Fitting a nanobody to a helical face of a DUF4180 protein

How do you bind a surface where greasy side chains and bare backbone lie right beside charges and amides? A binder has to cover the nonpolar parts while supplying partners for any polar groups it takes out of water. That was the problem on this mostly helical site of a DUF4180 domain-containing protein from Actinomycetes.

Target sequence (possibly one domain of the protein): MADVLEERAGVPVLVCDPAGPPVATTEQALDLIGGAAWGGAQVVALPAERLDPSFFALGTRFAGDVMQKFVNYRLRLVVVGDISAHLAASGALRALVAESNRHEHIWFVPDLAALDARLAA

Starting nanobody: QVQLQESGGGLVQAGGSLRLSCAVSGISVSSNFMYWYRQAPGKQRELVAIIALFGSTDYADSAKGRFTISRDNTKNTVYLQMDNLKPEDTAVYYCNANWGNSDYWGQGTQVTVSS

Predicted starting complex, target first:
Amino acid sequence: MADVLEERAGVPVLVCDPAGPPVATTEQALDLIGGAAWGGAQVVALPAERLDPSFFALGTRFAGDVMQKFVNYRLRLVVVGDISAHLAASGALRALVAESNRHEHIWFVPDLAALDARLAA
Amino acid sequence: QVQLQESGGGLVQAGGSLRLSCAVSGISVSSNFMYWYRQAPGKQRELVAIIALFGSTDYADSAKGRFTISRDNTKNTVYLQMDNLKPEDTAVYYCNANWGNSDYWGQGTQVTVSS
């Protein structure tokens, strides 16, 4: 299965395949961003399991580097899936997720249905 | 053009406090991850504190409970409040941001903690 550009609640969303290649470096994130932008996506729905675990450890800078690229390219990022193990391990991550979810550019949602509900609101 | 300029360093006795400032131009502190690093003589530059896009924070183990990163979006400035300072906190402190595929660093401000 490949990443698929879909209209969801009137928004062009690149729905990334959980089985797709990992996003473990800023170069891999830029490749995804470039493909998404070229295809006309406004939102990238990226399964949490494609992100290297270092994304969820803020001290590695990986989350900062990736999220900053999405902001710079004016492309919204939605991390989709169960990240409860990461949240249990890090109060800093819990705070980041809560703050991000109060804004529009970067979201963490449990599944695509939750994404749809937020986009429709 | 992105510029970062640190200030507020100085000499302080152990147990004391300092507040560092990083004045930022060319980018908004409210839409960027902002970082504080430090570098002691003969050592590698190390991460001290992070403030994320929307204000959440994280710290190196050596800084937890003693240092607080914050920002003022109207002044476009990032702060590092350093309390209960120890001689091992002696270092040049740097403010850092990544923007447009480049890392930007300030010139640094010296913090010296005497016993």
């Amino acid at each position: 299965m490949a990443d698929v550009l879909e209209e969801r609640a009137g928004v062009p969303v690149l729905v990334c395949d959980p089985a797709g290649p990992p996003v473990a470096t800023t170069e891999q994130a830029l490749d995804l961003i470039g493909g998404a932008a070229w295809g006309g996506a406004q939102v990238v729905a990226l399964p949490a399991e494609r992100l290297d675990p270092s994304f969820f450890a803020l001290g590695t800078r990986f989350a900062g580097d990736v999220m900053q690229k999405f902001v710079n390219y004016r492309l919204r990022l939605v991390v989709v899936g169960d990240i409860s193990a990461h949240l249990a391990a890090s109060g800093a991550l819990r705070a980041l997720v809560a703050e991000s979810n109060r804004h529009e550019h970067i979201w963490f949602v449990p599944d695509l249905a939750a994404l749809d509900a937020r986009l429709a609101a | 053009q992105v510029q970062l300029q640190e200030s507020g360093g100085g000499l302080v006795q152990a147990g004391g406090s300092l507040r560092l400032s990083c004045a930022v131009s060319g980018i908004s502190v409210s839409s960027n991850f902002m970082y504080w690093y430090r570098q002691a003589p003969g050592k590698q530059r190390e991460l001290v504190a992070i403030i994320a896009l929307f204000g959440s924070t994280d710290y190196a183990d050596s800084a937890k409970g003693r240092f607080t990163i914050s920002r003022d979006n109207t002044k476009n400035t990032v702060y590092l409040q350093m309390d209960n300072l120890k001689p091992e906190d002696t270092a040049v402190y740097y403010c850092n941001a990544n923007w447009g595929n480049s890392d930007y660093w300030g010139q640094g401000t010296q913090v010296t903690v005497s016993s």

All structures here were modeled, and every verdict on binding was predicted from those models rather than measured. Numbering runs sequentially along each chain, without an antibody scheme. Each design mutated the best nanobody so far, the incumbent, and was compared with it.

Design 1. With p.Phe33Tyr in CDR1, predicted affinity decreased sharply. Phe33 had rested against target Gly64, Met67 and Leu96, with its backbone hydrogen-bonded to target Gln68. The tyrosine variant had no reliable bound model. Burying a hydroxyl in that largely nonpolar patch, perhaps without a partner, was a plausible cost.

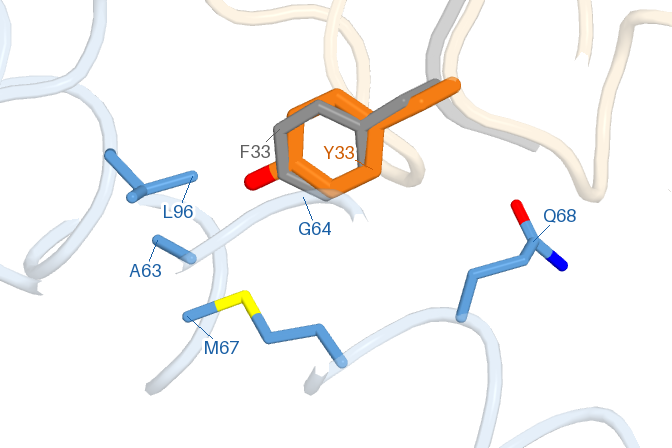
Close-up of p.Phe33Tyr near target Gly64, Met67, Gln68 and Leu96, with the old side chain gray, the new one orange and target residues blue. Only one of the repeated predictions is pictured each time, with dashes for its possible hydrogen bonds; the description keeps to bonds found in a majority of the models.

Design 2. At the same position, p.Phe33Trp gave a large increase in predicted affinity. Tryptophan kept the phenylalanine's contacts and also reached target Ala63, although binder Leu53 lost its packing against target Met67. Alanine and glycine leave a helix surface open, and the broad indole probably covered it more fully. This became the incumbent.

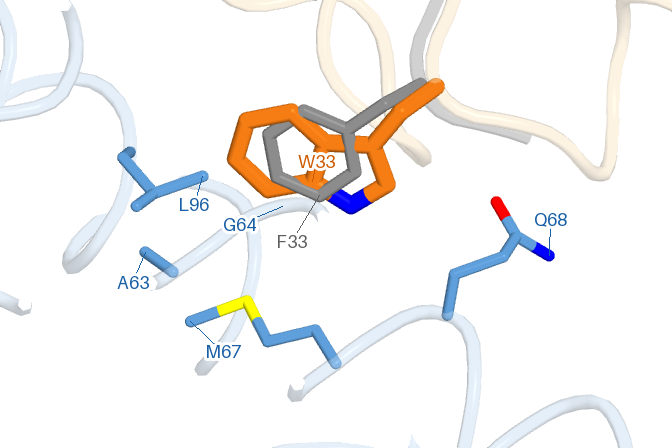
Position 33 with p.Phe33Trp, beside target Ala63, Gly64, Met67, Gln68 and Leu96.

Design 3. Next door, p.Asn32Tyr decreased predicted affinity steeply. Asn32 had both packed against and hydrogen-bonded to target Gln68, whereas the variant could not be placed with confidence. Two amides can pair at close range, and a long phenolic side chain presumably could not reproduce that geometry.

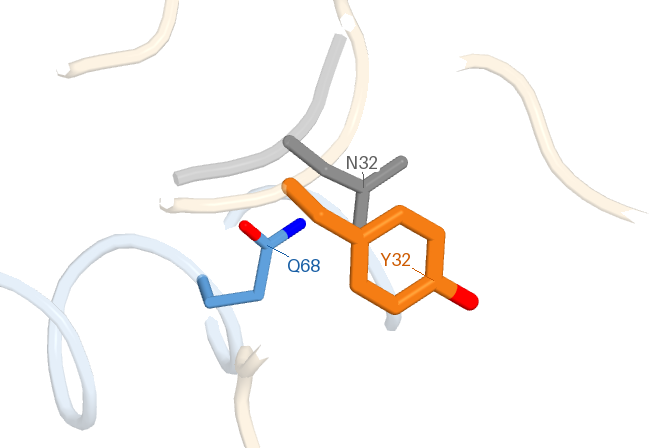
The p.Asn32Tyr variant overlaid on the incumbent's pose at target Gln68.

Design 4. In CDR2, p.Ser56Tyr brought a large decrease in predicted affinity. The small serine had sat against target Ala95, and no dependable binding arrangement emerged for tyrosine. The ring may have been too bulky to fit beside that helix without disturbing its neighbors.

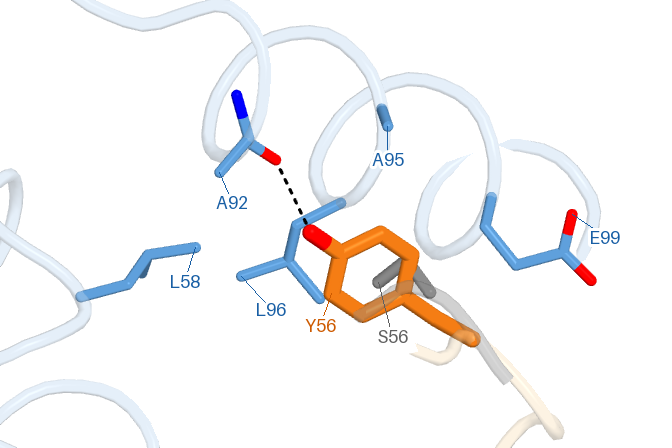
View of p.Ser56Tyr with target Leu58, Ala92, Ala95, Leu96 and Glu99.

Design 5. Combining p.Tyr35Leu in CDR1 with p.Asn101Tyr and p.Asp103Tyr in CDR3 decreased predicted affinity greatly. Binder Tyr35 had packed against target Arg61, binder Asp103 had formed a salt bridge with it, and binder Asn101 had hydrogen-bonded to target Lys69. The variant's placement was uncertain. Removing both a ring and a countercharge from the arginine looked costly, but no single mutation could be blamed.

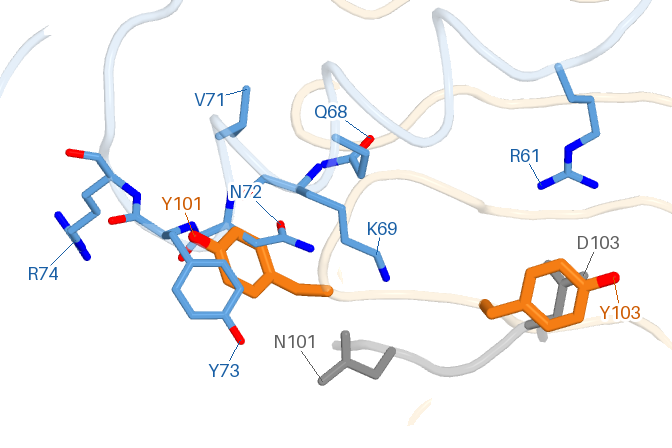
Overlay of p.Asn101Tyr and p.Asp103Tyr on the incumbent's pose, near target Arg61, Lys69, Asn72 and Tyr73.

Design 6. After p.Gly100Phe in CDR3, predicted affinity increased. Glycine had only grazed target Asn72. Phenylalanine packed against target Asn72 and Tyr73, and its backbone hydrogen-bonded to target Lys69 and Asn72. Binder Asn101 also gained a hydrogen bond to target Tyr73. The ring likely added buried surface while settling a flexible loop, and it was carried forward.

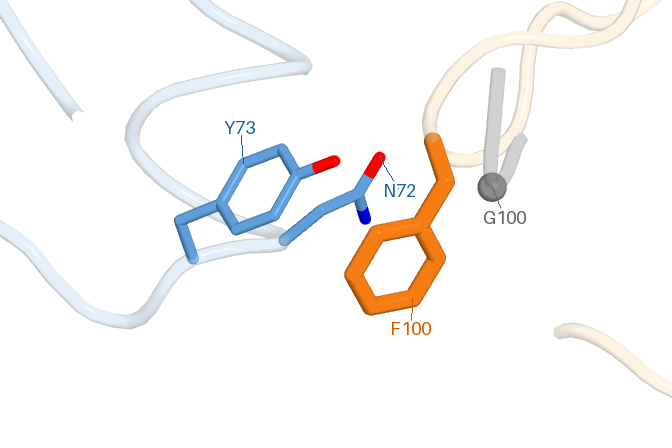
Close-up of p.Gly100Phe beside target Asn72 and Tyr73.

Design 7. The trio p.Trp33Ser, p.Leu53Thr and p.Phe54His decreased predicted affinity heavily. Trp33 had covered the patch around target Gly64, while in CDR2 Leu53 had touched target Val71 and Phe54 had lain against target Glu99, Ser100 and His103. No convincing complex remained. All three replacements were smaller and more polar, so lost packing was a reasonable explanation, though their shares were unknown.

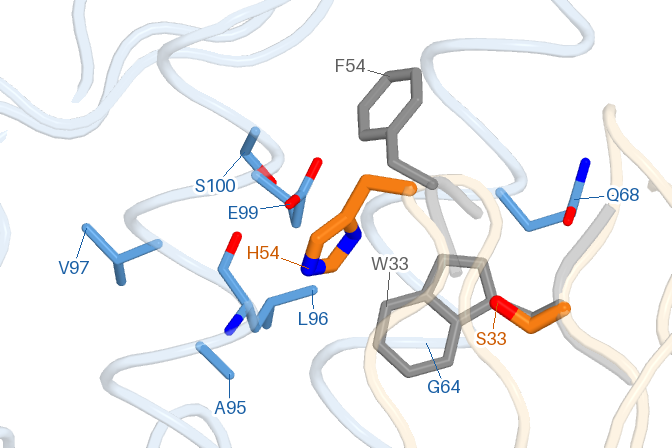
Overlay of p.Trp33Ser and p.Phe54His on the incumbent's pose, with target Gly64, Gln68, Leu96, Glu99 and Ser100.

Design 8. With p.Leu53Asn and p.Ser56Phe in CDR2 and p.Asn98Trp in CDR3, predicted affinity decreased by a wide margin. Asn53 only brushed target Val71, where leucine had packed. Phe56 reached beyond target Ala95 to Leu58 and Leu96, Trp98 lay against target Lys69, and binder Phe54 picked up target Leu96. However, binder Ile50 and Asp58 both lost target Leu58, and binder Leu47 lost target Gly59. The added bulk may have displaced existing packing, although the mutations were not tested separately.

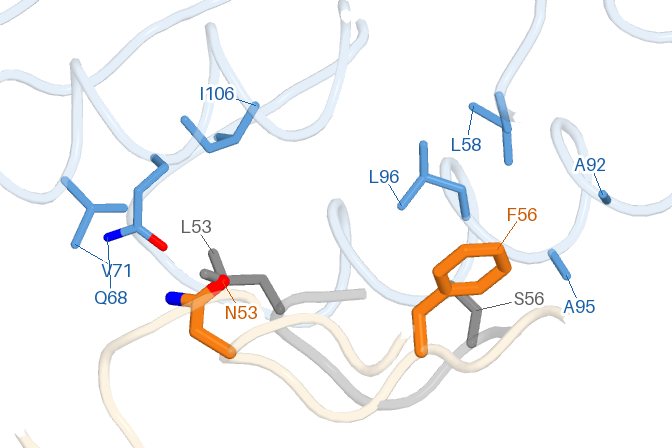
View of p.Ser56Phe and p.Leu53Asn among target Leu58, Val71, Ala95 and Leu96.

Design 9. On its own, p.Ser56Val left predicted affinity essentially unchanged. Valine retained serine's contact with target Ala95 and added target Leu96 and Glu99. A compact branched side chain apparently fitted where tyrosine had not, but the extra contacts brought no evident benefit. The incumbent kept its serine.

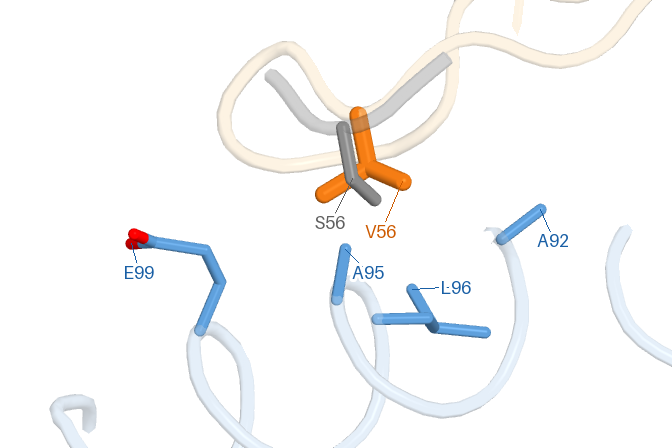
Position 56 with p.Ser56Val, beside target Ala92, Ala95, Leu96 and Glu99.

Design 10. The CDR2 mutation p.Ile50Asn caused a large decrease in predicted affinity. Isoleucine had packed against target Leu58, whereas asparagine made no consistent contact with the target. Binder Leu53 regained target Met67, which did not compensate. An amide was probably a poor substitute for hydrocarbon opposite a leucine.

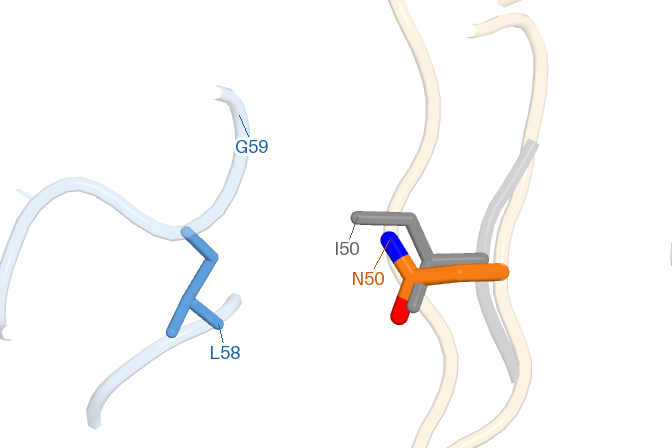
Close-up of p.Ile50Asn near target Leu58 and Gly59.

Design 11. Together, p.Asn32Glu, p.Tyr35Trp and p.Asn101Asp decreased predicted affinity severely. The original residues had engaged target Gln68, Arg61, and Lys69 with Tyr73, respectively, and the variant gave no trustworthy pose. Carboxylates lack the amide's hydrogen-bond donor and are expensive to bury, while tryptophan needs more room than tyrosine. Any of these could have contributed.

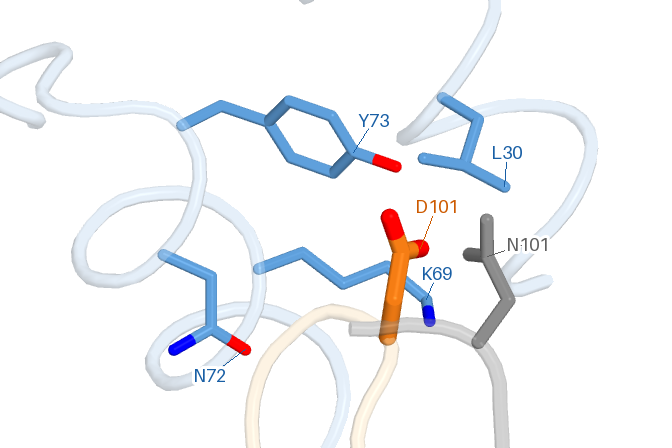
The p.Asn101Asp mutation overlaid on the incumbent's pose, with target Leu30, Lys69, Asn72 and Tyr73.

Design 12. With p.Phe54Tyr, p.Ser56Val and p.Asn98Pro, predicted affinity increased. Tyr54 kept the ring's contacts with target Glu99, Ser100 and His103, a polar setting that could suit a hydroxyl. Val56 again touched target Ala95, Leu96 and Glu99. Pro98 packed against target Gln68, which asparagine had merely skimmed, and may have stiffened CDR3. Binder Asn101 gained target Leu30, while binder Asp58 lost target Leu58. Since valine alone had been neutral, the gain probably involved one or both of the other mutations. All three entered the incumbent.

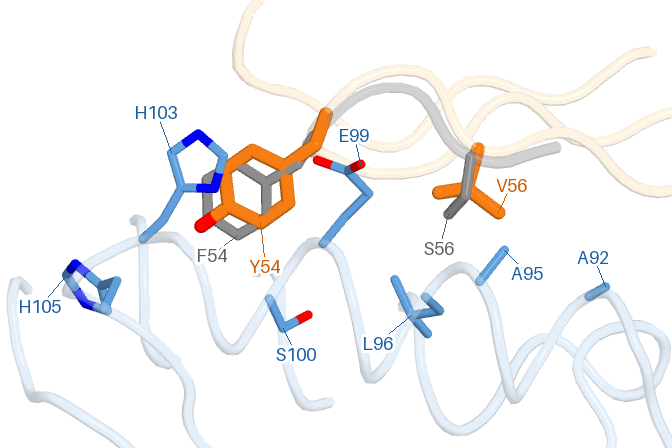
View of p.Phe54Tyr and p.Ser56Val along target Ala95, Leu96, Glu99, Ser100 and His103.

Design 13. Back in CDR1, p.Asn32Gly decreased predicted affinity sharply. The side-chain hydrogen bond to target Gln68 vanished, leaving only a glancing contact. Binder Trp33 also stopped packing against that glutamine, and binder Asn101 lost target Leu30. With both larger and smaller replacements faring badly, asparagine's particular length and bonding pattern seemed to matter.

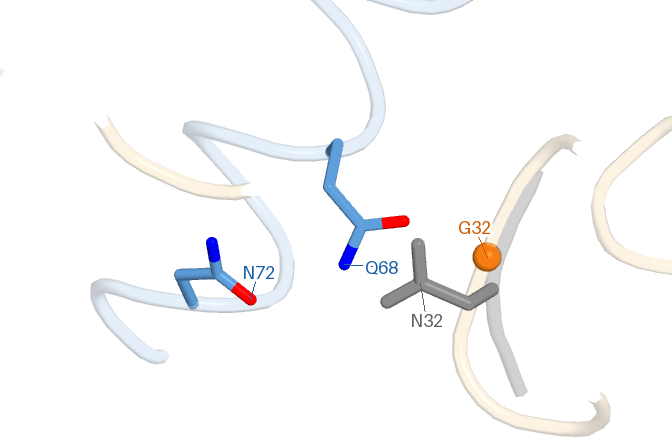
Close-up of p.Asn32Gly beside target Gln68 and Asn72.

Design 14. For p.Ile50Ala and p.Asp58Asn in CDR2 plus p.Asn96His in CDR3, the decrease in predicted affinity was large. Binder Ile50 and Asp58 had packed against target Leu58 and Ala92, respectively, and binder Asn96 had hydrogen-bonded to target Arg61. The variant found no credible bound position. Shortening Ile50 could have repeated the damage of design 10, but the other two mutations were equally unresolved.

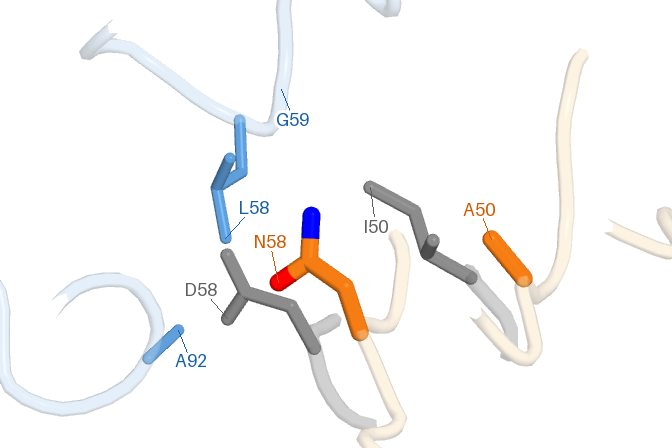
View of p.Asp58Asn and p.Ile50Ala with target Leu58, Gly59 and Ala92.

Design 15. Tried alone, p.Tyr35Leu decreased predicted affinity substantially. Leucine still packed against target Arg61, but the surroundings shifted. Binder Trp33 lost its packing against target Gln68, Ile50 lost target Leu58, and Phe100 lost its backbone hydrogen bond to target Asn72. Binder Asp58 regained target Leu58 and Trp99 gained a backbone hydrogen bond to target Lys69, without rescuing the design. Tyrosine's flat ring probably suited the arginine and supported the fit nearby.

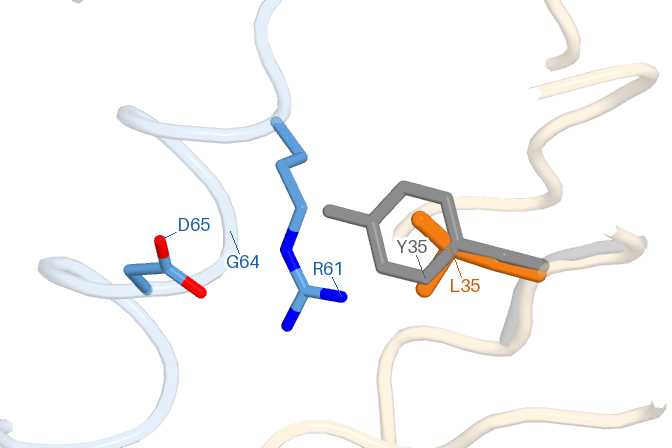
Position 35 with p.Tyr35Leu, near target Arg61, Gly64 and Asp65.

Design 16. With p.Leu53Gly, predicted affinity decreased, though less drastically than in the other losses. In the incumbent, Leu53 had only lightly touched target Met67, Gln68, Val71, Leu96 and Ile106. Glycine kept no stable contact, and binder Val56 lost target Glu99. Either those light contacts added up, or glycine loosened CDR2.

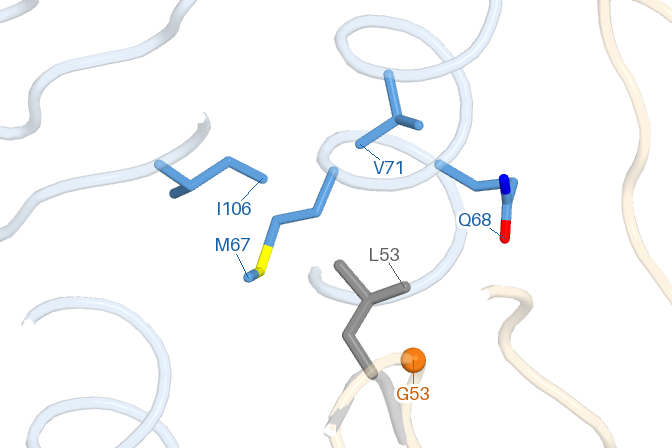
Close-up of p.Leu53Gly with target Met67, Gln68, Val71 and Ile106.

The best overall was design 12, carrying p.Phe33Trp, p.Phe54Tyr, p.Ser56Val, p.Asn98Pro and p.Gly100Phe. Its modeled interface was confident, and its predicted affinity was far above that of the starting nanobody.

Final sequence: QVQLQESGGGLVQAGGSLRLSCAVSGISVSSNWMYWYRQAPGKQRELVAIIALYGVTDYADSAKGRFTISRDNTKNTVYLQMDNLKPEDTAVYYCNAPWFNSDYWGQGTQVTVSS

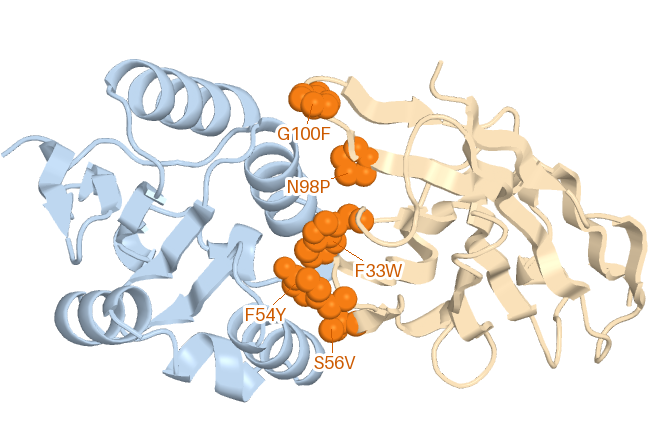
The whole final complex, with the target pale blue, the binder pale orange and side chains that differ from the start as orange spheres.

What did this target want? The predictions favored a broad indole at binder position 33, over target Ala63, Gly64, Met67 and Leu96, and a short amide at binder position 32 for target Gln68. They also favored phenylalanine at binder position 100 against target Asn72 and Tyr73, and aliphatic side chains at binder positions 50 and 53.

Target Arg61 was held by the ring of binder Tyr35, hydrogen bonds from binder Tyr37 and Asn96, and a salt bridge from binder Asp103, although only Tyr35 was probed alone. The best model also had an aromatic at binder position 54, a compact residue at 56 and proline at 98, a set supported as a combination.

On the binder, the predictions argued against tyrosine at 32, 33 or 56, asparagine at 50, leucine at 35, and glycine at 32 or 53. Added bulk was favored where it covered open surface while leaving the main polar pairings and nonpolar packing in place.